The target is a bAvd-like domain-containing protein.

Target sequence: MSELSIIQKTYDLLKWYIPILNRLPKDFRFSLGSRMSDVLYGLLENLLRARYAKDKTPILETLSGELNVLMYQTRLLHDFELISTQRYEFASQLLDDLGHELGGWLKQQSQQKKR

Starting binder: MHEGLREAFRQEAAAVRAGSSLSGAASDALYARLSPEQREIFRRYLKYAPEDEEDVERLMAELLSQ

Every structure and binding outcome described here is computed rather than measured.

The first mutant combines S20R, S27E and Y48E, and its predicted binding is much stronger than the starting binder's. In binder helix 2, S27 only grazes target S84, whereas E27 hydrogen-bonds to it and forms a salt bridge with target R87. Binder E12 also pairs with R87, while positions 20 and 48 give up backbone hydrogen bonds to target R23 and R87, respectively. Two carboxylates around a positive arginine plausibly explain the gain, though no edit is isolated. All three are kept, making this the parent sequence, on which further edits are built.

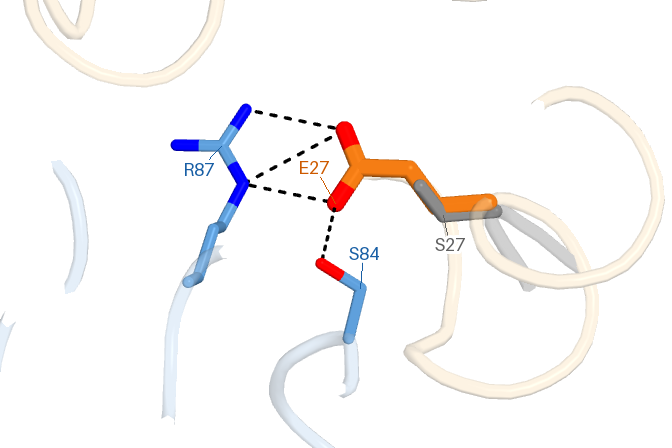
S27E is shown with target S84 and R87, with the old side chain gray, the new one orange and target residues blue. Dashes in these pictures mark polar contacts in a single prediction; the text follows the consensus of the predictions, so the two can differ.

If the parent sequence undergoes S21Q, the complex is predicted to form more readily. This binder loop residue goes from brushing target R23 to lying against it, with a hydrogen bond between their backbones. The longer glutamine may hold the loop where that bond can form. S21Q joins the parent sequence.

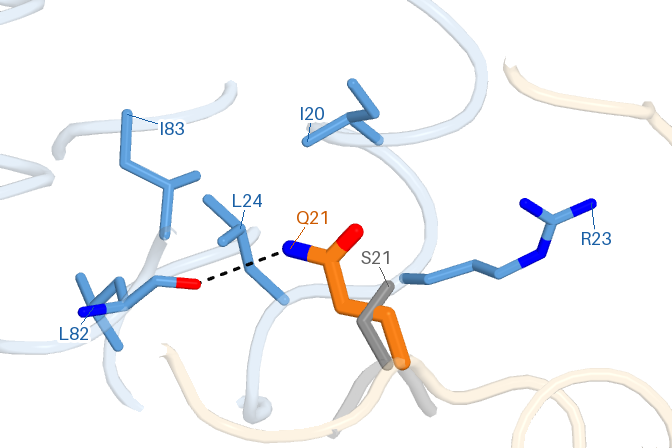
S21Q is shown near target I20, R23 and L82.

There is reason to expect that G24K makes binding much weaker. In binder helix 2, G24 makes a backbone-to-backbone hydrogen bond with target E81, and the mutant cannot be placed reliably on the target. Glycine has no side chain, so it probably permits a close approach that lysine blocks. G24 stays.

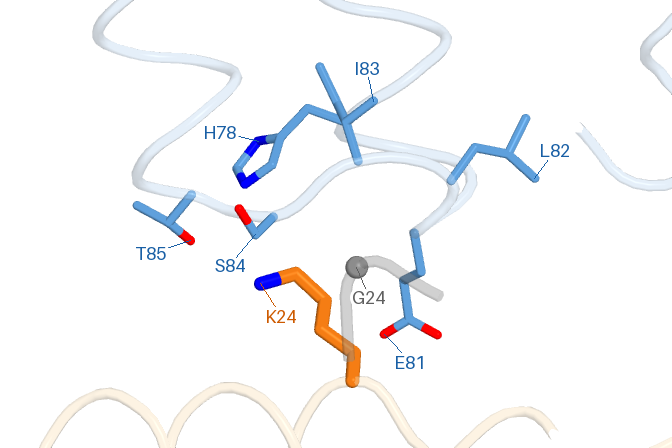
G24K is overlaid on the parent's pose, near target E81, L82 and S84.

Between the parent sequence and a mutant carrying L46M, K47M and A49L, the better predicted binder is the parent, by far. These edits span the end of binder helix 3 and the following loop. M46 adds a backbone hydrogen bond to target R87 and L49 reaches target P19, but M47 loses a backbone bond to target W16. Binder Q21 and P50 also lose their backbone bonds to target R23. The new side chains may shift the backbone out of alignment, and none is kept.

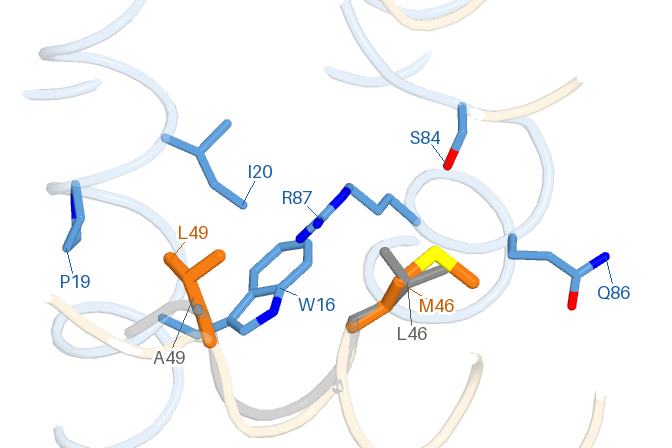
L46M and A49L are shown with target W16, P19, Q86 and R87.

The next mutant carries A26E, R43H and E48Y, and its modelled binding is on par with that of the parent sequence. Binder position 26 makes no lasting target contact, and position 48 only skims target W16 with either side chain. In helix 3, H43 keeps arginine's contact with target Q86 and adds a hydrogen bond, while binder D28 stops packing against target T85. Restoring tyrosine without evident cost hints that Y48E contributed little earlier, although effects could cancel here. The parent sequence is unchanged.

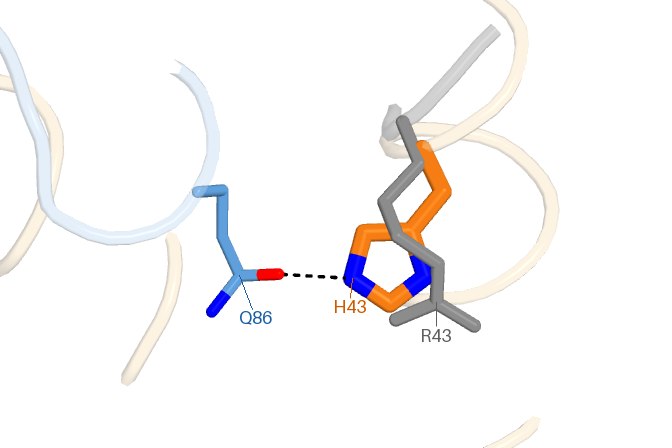
R43H is shown beside target Q86.

With Y31L, the complex is expected to form far less readily. Both side chains rest against target Q86 from binder helix 2. Binder D28 loses its packing against target T85, but the previous mutant tolerates that same loss, so the contacts do not explain this result well. Tyrosine's broad ring may fit the site better, and it is retained.

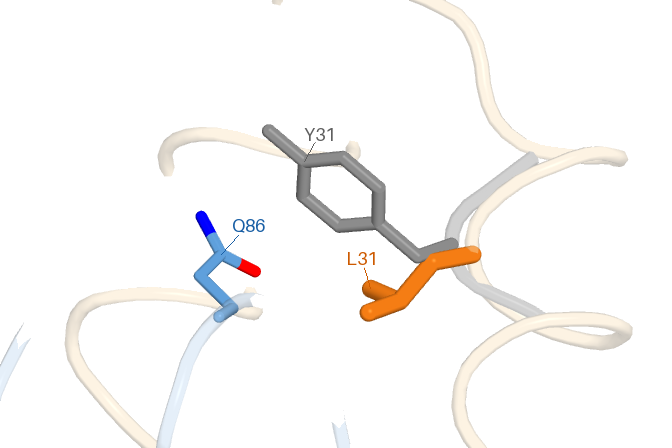
Y31L is shown beside target Q86.

The models suggest that G24T makes binding much weaker. No dependable arrangement of the complex emerges, so the binder's backbone bond to target E81 can no longer be assumed. Threonine is smaller than lysine, but it branches right beside the backbone and probably still crowds the target loop. The edit is dropped.

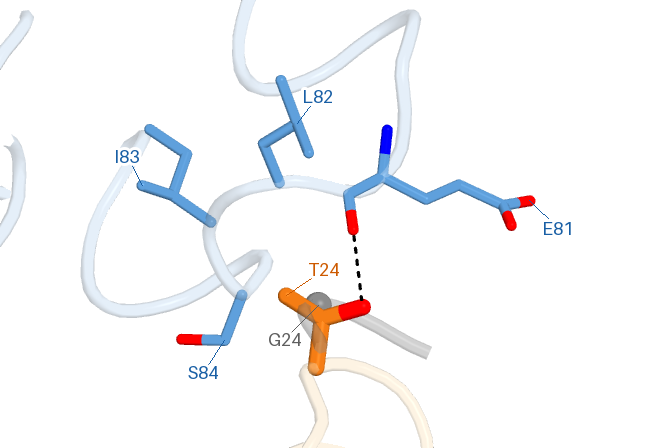
G24T is shown with target E81, L82, I83 and S84.

Of the parent sequence and the E27R mutant, the parent is predicted to bind far better. Binder E27 hydrogen-bonds to target S84 and pairs with target R87, whereas the mutant has no trustworthy docked position. Reversing the charge would set one arginine against another, so repulsion is a likely cause. This single edit supports a real role for E27, which stays.

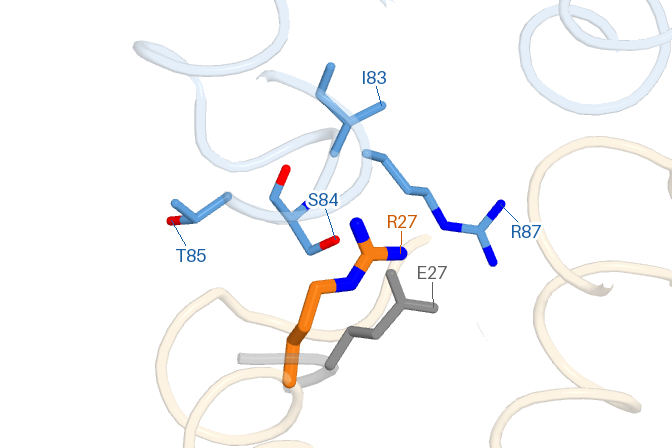
E27R is overlaid on the parent's pose, near target S84 and R87.

For the K47R mutant, computed binding is about level with that of the parent sequence. From binder helix 3, either residue lies against target F90 and hydrogen-bonds through its backbone to target W16. Both offer a long stalk with a positive tip, which probably makes them interchangeable here. The parent sequence keeps K47.

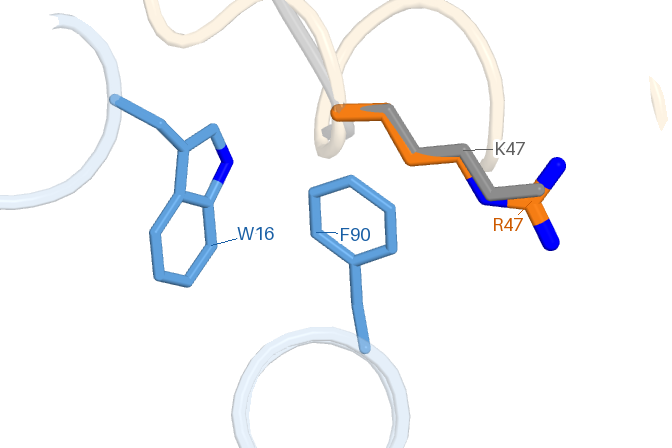
K47R is shown with target W16 and F90.

If the binder takes on E12H, Q21S and A25L together, the complex is predicted to form much less readily. In the parent sequence, E12 in helix 1 pairs with target R87, Q21 holds target R23, and A25 in helix 2 lightly touches target E81. The mutant's placement is too uncertain to read new contacts. It removes a negative charge, undoes the favorable S21Q and adds bulk beside binder G24, any of which could contribute. None is carried forward.

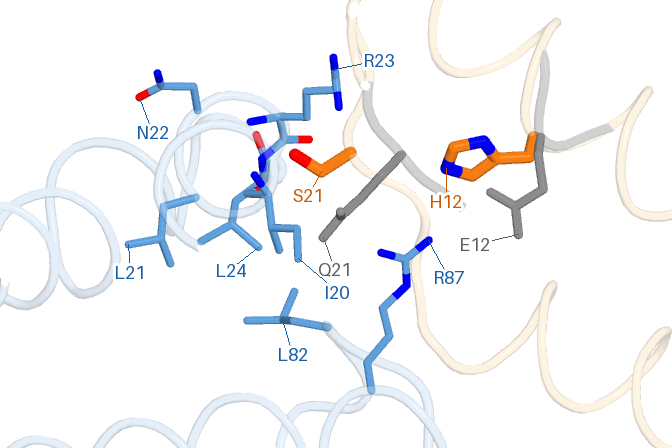
Q21S and E12H are overlaid on the parent's pose, near target R23 and R87.

V16D can be expected to weaken binding greatly. In binder helix 1, valine packs against target R23, and aspartate replaces that contact with a salt bridge. However, binder P50 and E51 lose their backbone hydrogen bonds to R23, and binder A49 leaves target W16. The new charge may draw the arginine away from its existing partners, so that the salt bridge costs more than it adds. V16 stays.

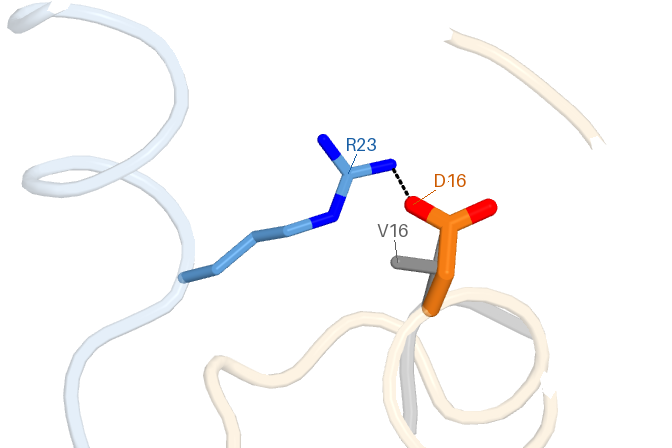
V16D is shown beside target R23.

Comparing the parent sequence with a mutant bearing Y31T, L46K and K47I, the prediction strongly favors the parent. The original binder residues together cover target Q86, R87 and F90 and make backbone bonds to target W16, while the mutant finds no convincing fit. Losing the tyrosine ring or placing lysine near target R87 could each be costly, but their effects cannot be separated. All three edits are set aside.

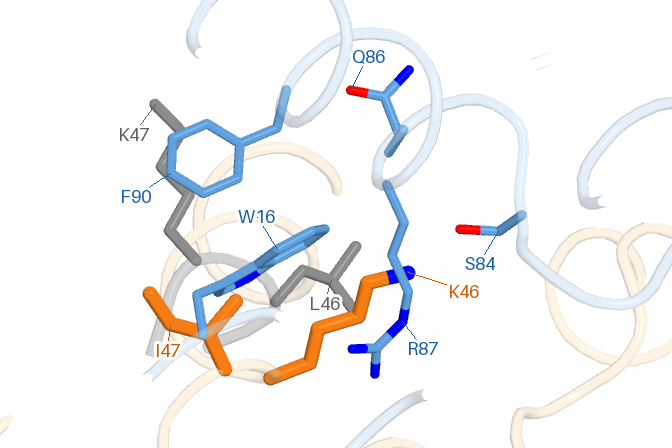
K47I and L46K are overlaid on the parent's pose, near target W16, R87 and F90.

Next comes the R43F mutant, whose predicted binding is much weaker than that of the parent sequence. This binder helix 3 position trades its contact with target Q86 for one with target F90. Histidine, also a ring, is tolerated here alongside other edits and hydrogen-bonds to Q86. The site therefore seems to prefer a polar partner for that glutamine over an aromatic pairing. R43 remains.

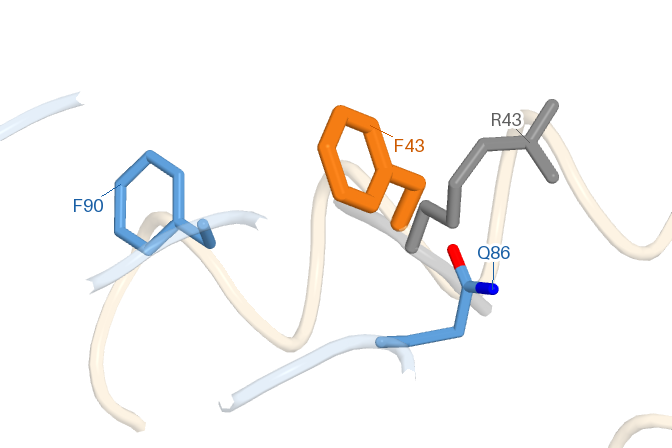
R43F is shown with target Q86 and F90.

With G24L, the modelled complex forms far less readily. Where binder G24 bonds to the backbone of target E81, leucine leaves the docking unresolved. Charged, polar and hydrophobic replacements have all fared alike, pointing to a lack of room as the likely cause. Glycine is kept.

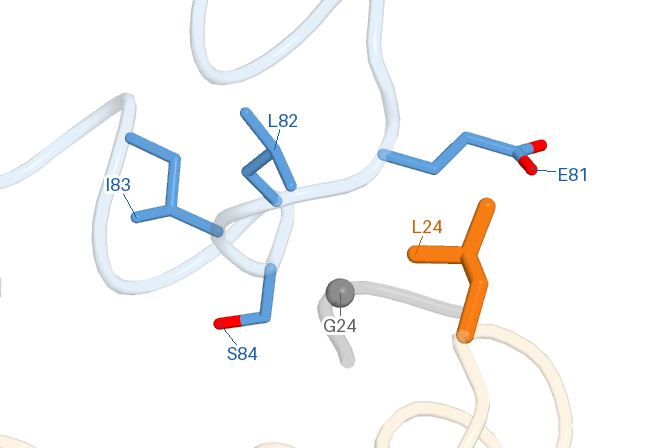
G24L is overlaid on the parent's pose, near target E81, L82, I83 and S84.

There are grounds to expect that Q21M, R43K and E48R together make binding much weaker. Binder M21 spreads across target I20, R23 and R87 but lacks glutamine's backbone bond, while K43 and R48 keep their predecessors' contacts. Binder P50 gains packing against target P19 and I20 but loses its bond to R23. The salt bridge from binder E12 to target R87 also goes, as does binder A49's contact with target W16. Extra nonpolar contact apparently fails to repay these losses, though no single edit can be blamed. The parent sequence stands.

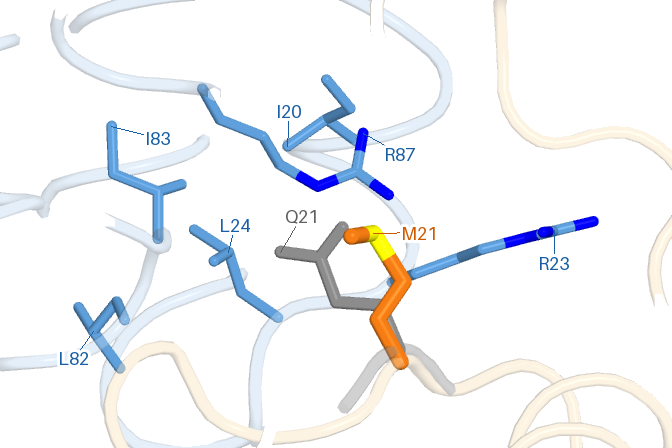
Q21M is shown with target I20, R23 and R87.

Between the parent sequence and the D28H mutant, the better predicted binder is the parent, by a wide margin. From binder helix 2, D28 nestles against target S84 and T85 and hydrogen-bonds to both the backbone and side chain of T85. Histidine exchanges all this for a hydrogen bond to target Q86. A compact carboxylate probably suits the start of this target helix, where backbone NH groups tend to need partners. D28 stays.

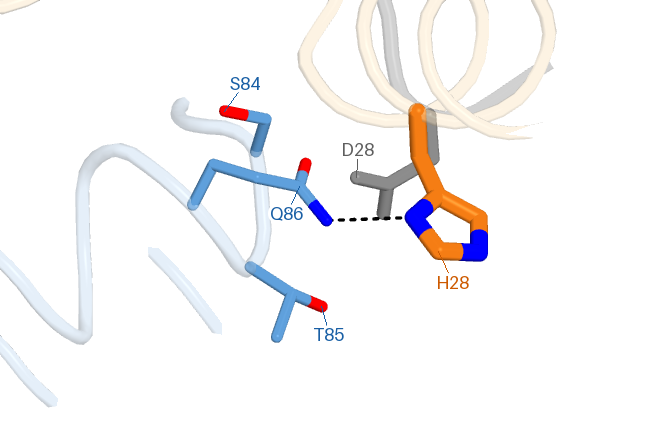
D28H is shown with target S84, T85 and Q86.

For the V16M mutant, computed binding is much weaker than that of the parent sequence. Methionine only grazes target R23, binder Q21 loses its backbone bond to that residue, and binder E12 loses its salt bridge with target R87. Taken with V16D, this suggests that binder position 16 needs valine's compact shape as well as its nonpolar character. The edit is not kept.

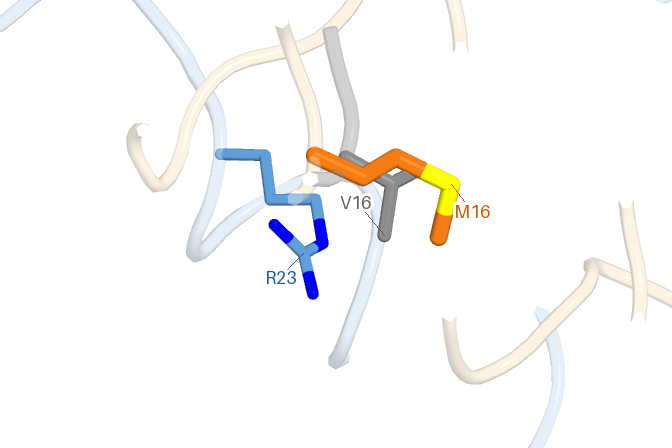
V16M is shown beside target R23.

The best design overall carries S20R, S21Q, S27E and Y48E, and is predicted to bind far more strongly than the starting binder, with a confidently modelled interface.

Final binder: MHEGLREAFRQEAAAVRAGRQLSGAAEDALYARLSPEQREIFRRYLKEAPEDEEDVERLMAELLSQ

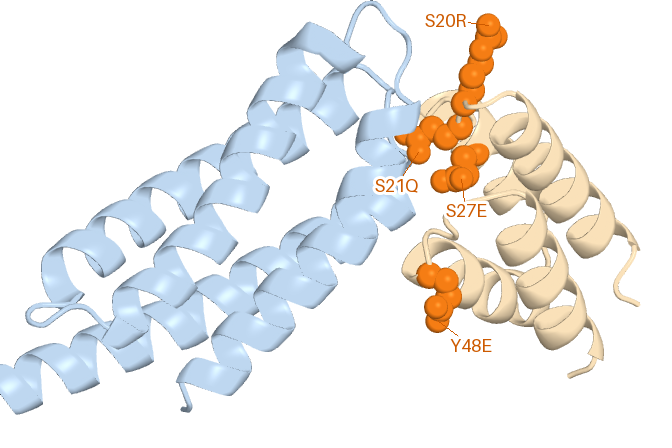
The whole final complex is shown with the target pale blue, the binder pale orange and the side chains that differ from the start as orange spheres.

The predictions favor a binder that treats two target arginines differently. Target R87 is best met by acidic side chains, at binder positions 27 and probably 12. Target R23 is best met by packing from binder V16 and Q21, together with backbone hydrogen bonds from Q21, P50 and E51. Along target E81 to T85, the binder does best with glycine at 24 for a close approach and aspartate at 28 for hydrogen bonding. Target Q86 favors tyrosine at binder position 31 and a polar residue such as arginine at 43. Binder L46, A49 and a lysine or arginine at 47 cover the patch around target W16, I20, R87 and F90, while binder positions 26 and 48 appear permissive.

The models argue against any side chain at binder position 24, a positive charge at 27, histidine at 28, leucine at 31, phenylalanine at 43, and an acidic or longer residue at 16. They also disfavor new packing or salt bridges gained at the expense of the backbone hydrogen bonds around target R23.